The surface this nanobody covers on its target, a bacterial SMI1/KNR4 family protein, is a set of short strands and neighboring loops, where acidic and basic side chains lie beside hydrophobic ones. All structures and outcomes here are computed, and no binding has been measured experimentally.

Target sequence: MSNIVDKIKSIKDVSAIKGCTTAQIREAQESLDLVFPDEYIEYVKAFGCIDFGSTEWTGLNIQGRLNTVTATQQEKNVNNAFPKKSFVLEDLAIDAKKIVVDEDGKVYLLQYEKISPLCDSITEYLDMCIKKNR

Starting nanobody: DVQLVESGGGVVQPGGSLRLSCVASGYTGRFYRMGWYRQAPGKEREKVAHINKDGIIMYADSAKGRFTISRDESKNTVYLQMNSLRPEDTAAYYCRAETSPNGPGYWGQGTLVTVSS

Modelled complex:
């Protein structure tokens, strides 16, 4: 069992959809021309996408604004500063803030055209989300 | 002024079914999120399920496979179909609605579900 999957399962009032398939992961990586970090793959295979408190993560096995491919492509279409080999994990819906993750699992804040390092892993970002919802 | 009124609770035998309803009033827009929570005696309130404004449905692990959430937008009503009920599903069931992703939620007064032989 992975650390991120166990941590998500322990979150009070977390909700999810059905986890995605390996085929859906391959299709998403092809569509975005990138390789997902291991923690992201484990997350979407187990949960599809998650929601708790004010936190709403993108995922797979879902259509629309919470689909990772859709969310990433929509931001790339309107933002020339979108970093290469990266995907949208969360739209904070305030002041154009987006949480973006690269192939190494590093996490950034994208706001308008500014990209700022936020933390070093998706698990670390999850810890920030849990703390914010206290 | 948003008001949420739950109905459909009652006493049912194990293995039975109930359908809960929550009617919302006092809001003309589509809620960002509507759903159900429950609180069993001596336990903390816990999430059961929700539908967001895009029609995306999410379940807590305890509800998957037995409970189905649905919505009738014309009546501003959300439903929880509960099947294969067990004694551990005994709780007060509360409707919750949110008008924005970062705003406070609104709660109903609850409807009691008792599963016992």
């Amino acid at each position: 069992m992975s650390n991120i999957v166990d941590k998500i399962k322990s979150i009070k009032d977390v909700s999810a959809i059905k986890g995605c398939t390996t085929a859906q992961i391959r299709e998403a990586q092809e569509s975005l021309d990138l390789v997902f970090p291991d923690e992201y793959i484990e997350y979407v295979k187990a949960f599809g996408c998650i929601d708790f408190g004010s936190t709403e993560w993108t995922g797979l096995n879902i259509q629309g604004r919470l689909n990772t491919v859709t969310a990433t492509q929509q931001e790339k279409n309107v933002n020339n500063a979108f970093p290469k080999k990266s995907f949208v994990l969360e739209d904070l819906a305030i002041d154009a803030k987006k949480i973006v993750v690269d192939e190494d699992g590093k996490v950034y804040l994208l706001q308008y055209e500014k990209i700022s390092p936020l933390c070093d892993s998706i698990t670390e970002y999850l810890d920030m989300c849990i703390k914010k919802n206290r | 002024d948003v008001q949420l009124v739950e109905s459909g609770g009652g006493v049912v035998q194990p293995g039975g079914s109930l359908r809960l309803s929550c009617v919302a009033s006092g809001y003309t827009g589509r809620f960002y999120r509507m759903g159900w929570y429950r609180q069993a005696p001596g336990k903390e309130r816990e999430k059961v399920a929700h539908i967001n404004k895009d029609g995306i449905i999410m379940y807590a692990d305890s509800a998957k496979g037995r409970f189905t959430i649905s919505r009738d937008e014309s009546k501003n009503t959300v439903y929880l179909q509960m099947n294969s009920l067990r004694p551990e599903d005994t709780a007060a069931y509360y409707c919750r609605a949110e008008t924005s992703p970062n705003g406070p939620g609104y709660w109903g007064q609850g409807t009691l579900v008792t599963v016992s032989s």

Numbering is sequential along each chain, with no antibody scheme. At the start, the binder's framework residues E44, R45 and K47 meet the target's K12, D13 and S15. CDR1 and CDR2 cover the target's A16, D51, E56, I62, R65 and L66. Every mutation is in the binder, and each is made on the incumbent, the best design so far.

## Mutant 1: D54→S

D54→S in CDR2 scores below the starting design. The aspartate packs against the target's R65 and forms a salt bridge with it, whereas the serine mutant cannot be placed reliably. A short, neutral hydroxyl is probably a poor substitute for a carboxylate beside arginine.

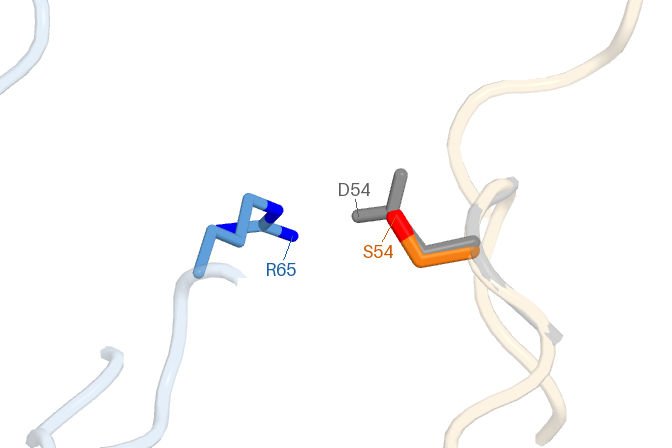
D54→S overlaid on the earlier pose, with the old side chain gray, the new one orange and the target's R65 blue. Only one of the repeated predictions is pictured each time, with dashes for its possible hydrogen bonds; only those that persist from model to model count as bonds in the text.

## Mutant 2: Y32→S/D54→Y

The calculation disfavors Y32→S/D54→Y. Y32 in CDR1 lies against the target's E56 and hydrogen-bonds to E56 and R65. Serine lacks that reach, while tyrosine at 54 lacks the charge to pair with R65. No dependable pose emerges, and either mutation could be responsible.

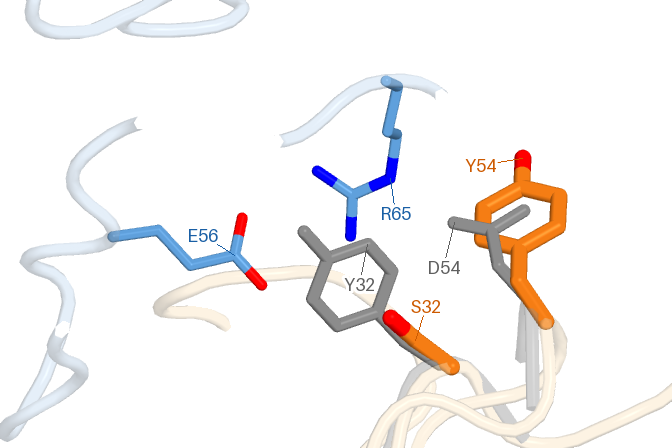
Y32→S/D54→Y overlaid on the earlier pose, near the target's E56 and R65.

## Mutant 3: T99→E

T99→E in CDR3 scores above the starting design and becomes the incumbent. Neither side chain keeps a steady contact with the target. Elsewhere, the binder's M58 gains packing on the target's I50, but the contacts don't explain how the glutamate helps.

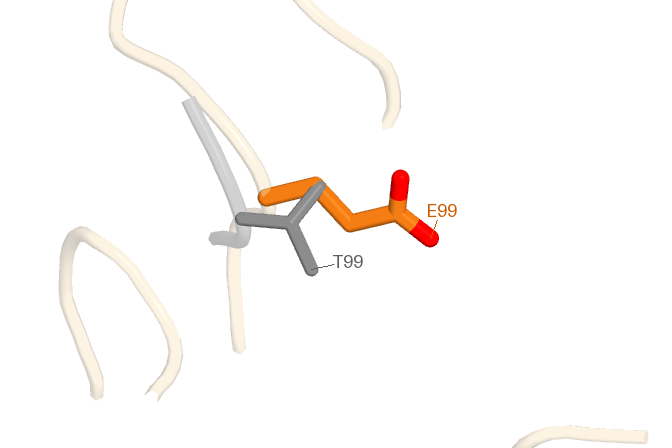
T99→E, with no target residue close enough to be drawn.

## Mutant 4: R33→H

R33→H in CDR1 is strongly disfavored. The arginine forms a salt bridge with the target's D51, and with histidine the placement becomes uncertain. Being shorter and mostly neutral, histidine likely cannot serve that carboxylate as well.

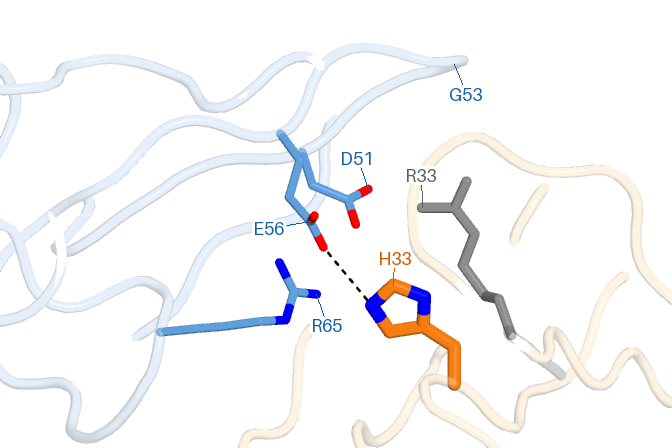
R33→H with the target's D51, G53, E56 and R65.

## Mutant 5: Y32→Q/I56→W

Y32→Q/I56→W scores far below the incumbent. I56 in CDR2 nestles against the target's I62 and L66, a good match of aliphatic side chains. Tryptophan may be too bulky there, and glutamine removes the ring that rests on the target's E56. The pose is unreliable, and this mutant cannot separate those effects.

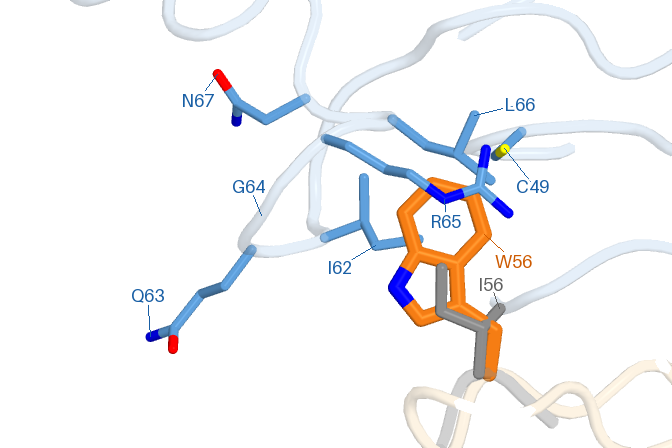
I56→W overlaid on the earlier pose, near the target's I62, R65 and L66.

## Mutant 6: R33→E

The calculation strongly disfavors R33→E. The partner of the target's D51 now carries the same charge as D51, and no trustworthy complex results. Together with the histidine mutant, this suggests that position 33 needs a long, positive side chain.

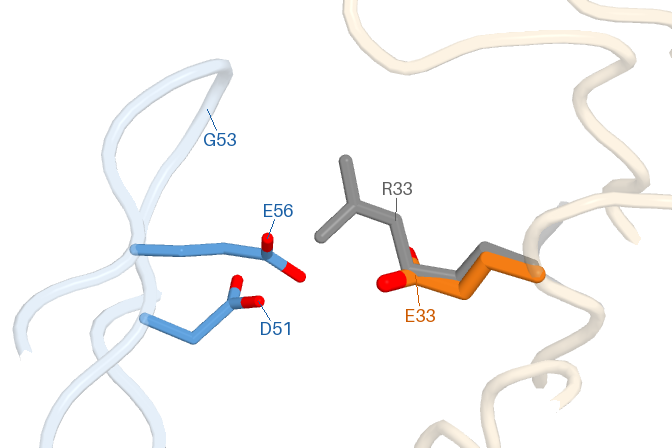
R33→E overlaid on the earlier pose, near the target's D51, G53 and E56.

## Mutant 7: I56→H

I56→H lands far below the incumbent. A flat, polar ring replaces the branched hydrocarbon touching the target's I62 and L66, and the binder has no convincing placement. This patch appears to want aliphatic packing of a particular shape.

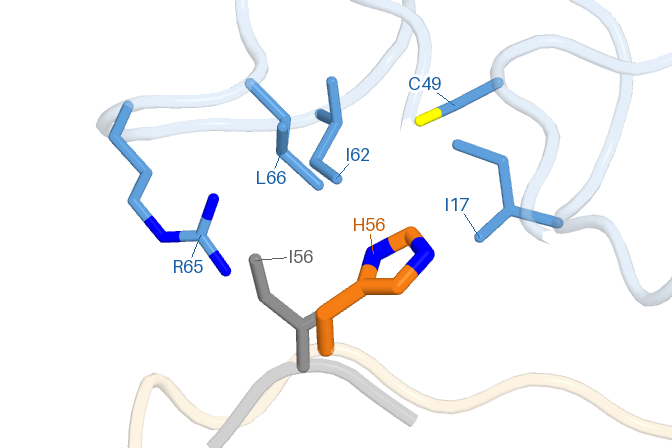
I56→H overlaid on the earlier pose, near the target's I62, R65 and L66.

## Mutant 8: P101→T

P101→T in CDR3 is heavily disfavored. Proline only grazes the target's S54, yet the threonine mutant loses a reliable pose. So faint a contact hardly explains this. Perhaps threonine gives up proline's rigidity without adding useful packing.

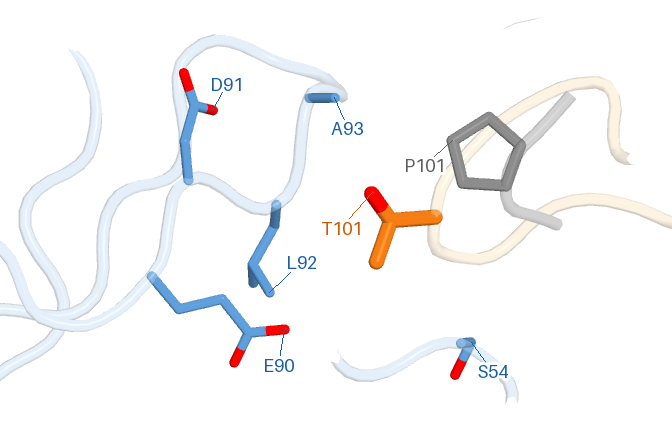
P101→T with the target's S54, L92 and A93.

## Mutant 9: R33→H/M58→V

R33→H/M58→V scores far below the incumbent, with an uncertain pose. M58 in CDR2 stretches across the target's S15, A16, C49, I50 and D51, more than a short valine would be expected to cover. However, R33→H is strongly disfavored by itself, so valine's own cost is unknown.

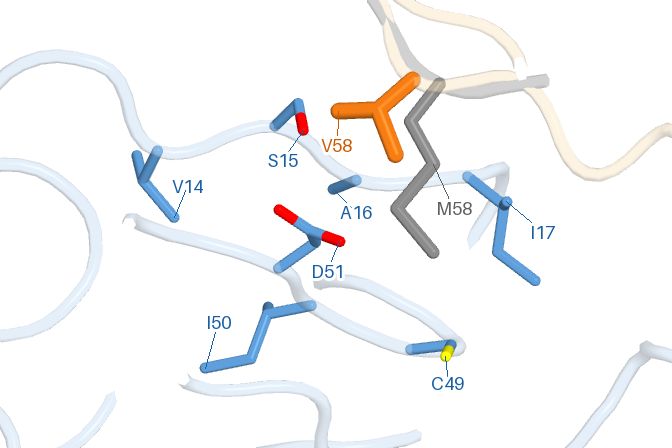
M58→V overlaid on the earlier pose, near the target's S15, A16 and C49 to D51.

## Mutant 10: P101→L

P101→L is strongly favored and takes over as the incumbent. Where proline brushes the target's S54, leucine packs on S54 and E56. The gain comes even though the binder's M58 loses the target's I50 and the binder's K53 approaches the like-charged R65. Given the threonine result, longer hydrophobic reach is a likelier reason than simply removing proline.

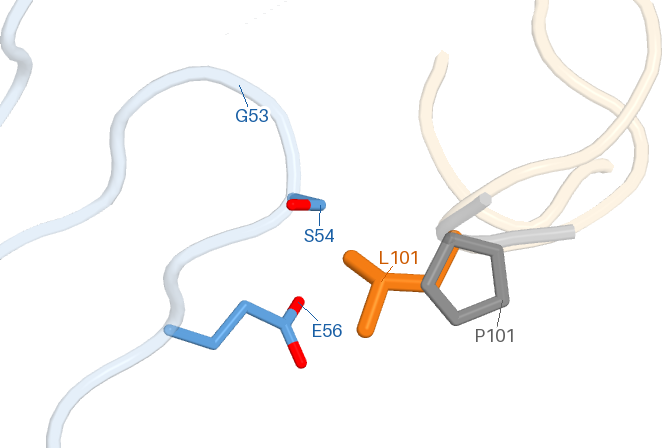
P101→L with the target's G53, S54 and E56.

## Mutant 11: I56→V/Y59→I

The calculation strongly disfavors I56→V/Y59→I, both in CDR2, and finds no secure pose. Valine shortens the side chain facing the target's I62 and L66. Y59 pairs backbone to backbone with the target's A16, which isoleucine could do in principle, though it might alter the local conformation. Neither mutation is isolated.

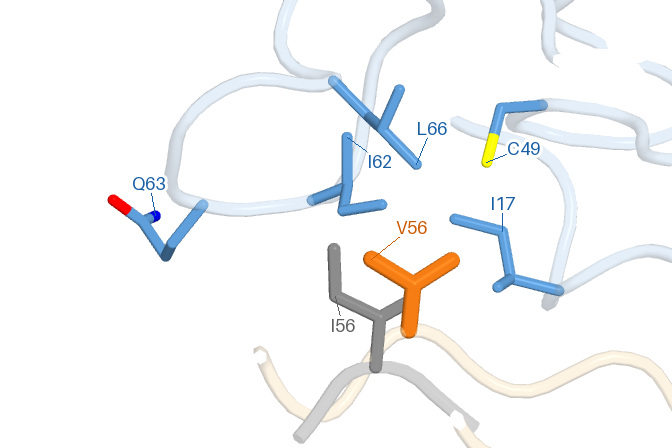
I56→V overlaid on the earlier pose, near the target's I62, Q63 and L66.

## Mutant 12: D54→T

D54→T scores far below the incumbent. Like serine, threonine cannot form the salt bridge with the target's R65, and the placement again becomes doubtful. Every replacement tried here is neutral, so the lost charge is the simplest shared explanation.

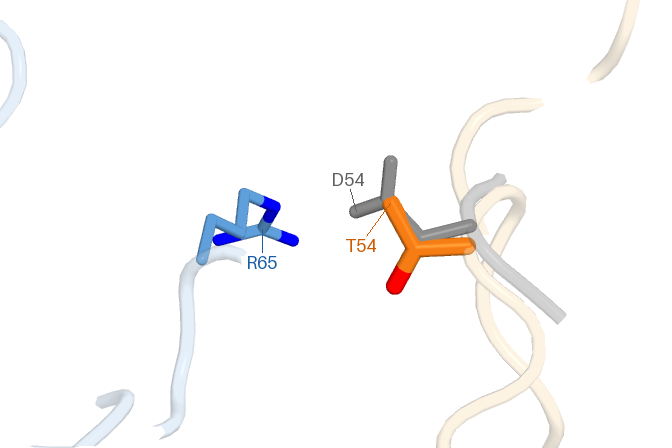
D54→T overlaid on the earlier pose, beside the target's R65.

## Mutant 13: N52→F

N52→F in CDR2 is favored and is carried forward. Asparagine makes only glancing contact with the target's R65 and L66, while phenylalanine packs on its D51 and E56. The binder's R33 adds a salt bridge to E56, and its K47 gains a hydrogen bond to the backbone of the target's D13. The binder's K53 no longer sits near R65, though M58 loses its packing on D51. The ring plausibly fills spare room and helps organize the surrounding charges.

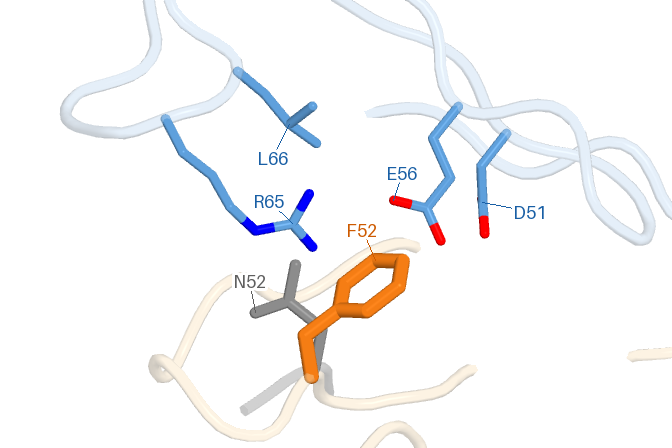
N52→F with the target's D51, E56, R65 and L66.

## Mutant 14: H50→R/F52→Q

H50→R/F52→Q falls far below the incumbent. The binder's H50 in CDR2 hydrogen-bonds to the target's D51. Arginine suits that charge but may crowd a site already served by the binder's R33 and K47, while glutamine gives up the ring packed on D51 and E56. The pose is unresolved, and either change could be the cause.

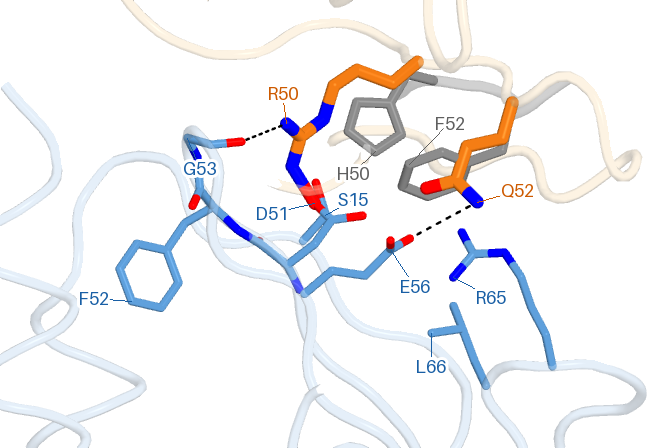
H50→R/F52→Q with the target's S15, D51, E56 and R65.

## Mutant 15: Y59→W/N102→Y

Y59→W/N102→Y scores above the incumbent and replaces it. W59 keeps the backbone pairing with the target's A16. In CDR3, N102 scarcely reaches the target's S54, whereas Y102 packs on S54, L92 and I94 and hydrogen-bonds to the L92 backbone. The binder's M58 regains the target's I50 and D51, while its F52 loses packing on D51 and its K64 on A16. Tyrosine suits a hydrophobic loop with exposed backbone, but neither mutation is tested alone, so the credit stays with the pair.

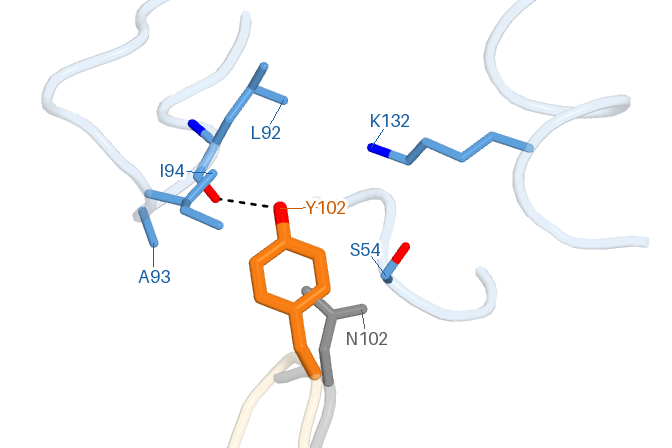
N102→Y with the target's S54, L92, A93 and I94.

## Mutant 16: Y32→Q

On its own, Y32→Q is disfavored by the calculation. Tyrosine's packing on the target's E56 and its hydrogen bonds to E56 and R65 give way to a faint touch on R65. The binder's I56 gains packing on R65, but R33 loses its salt bridge to E56, M58 loses the target's I50, and Y102 its packing on L92. Glutamine can hydrogen-bond too, so the ring's shape and reach probably matter.

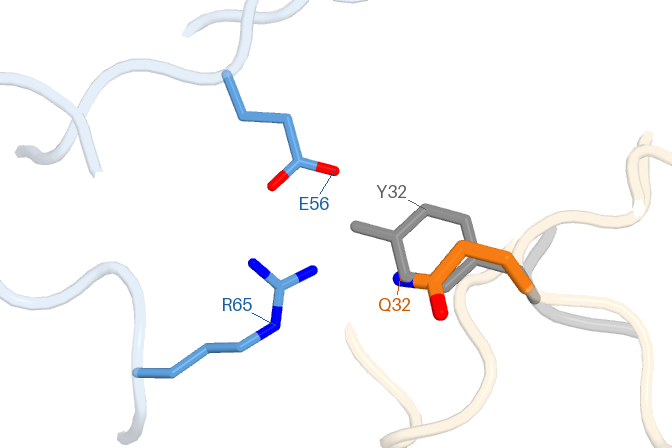
Y32→Q with the target's E56 and R65.

## What the target wants

The best design is mutant 15, which carries N52→F/Y59→W/T99→E/P101→L/N102→Y. It scores far above the starting nanobody and has a confidently predicted interface.

Final nanobody: DVQLVESGGGVVQPGGSLRLSCVASGYTGRFYRMGWYRQAPGKEREKVAHIFKDGIIMWADSAKGRFTISRDESKNTVYLQMNSLRPEDTAAYYCRAEESLYGPGYWGQGTLVTVSS

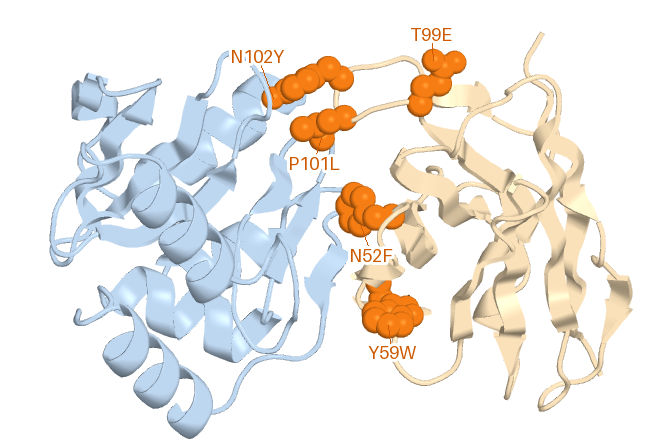
The final complex, with the target pale blue, the binder pale orange and side chains that differ from the start as orange spheres.

The predictions favor matched charges and well-fitted packing. In the binder, that means arginine at 33 for the target's D51 and E56, aspartate at 54 for R65, tyrosine at 32 across E56 and R65, and isoleucine at 56 against I62 and L66. They also favor larger hydrophobic side chains where contact starts out faint: phenylalanine at 52 on E56, leucine at 101 on S54 and E56, and, with W59 present, tyrosine at 102 on L92 and I94.

The binder's H50, M58 and framework contacts persist, but none is tested in isolation, and the benefit of E99 remains unexplained. The calculations argue against removing the charge at 33 or 54, reversing it at 33, putting histidine at 56 or threonine at 101, and giving up the aromatic ring at 32.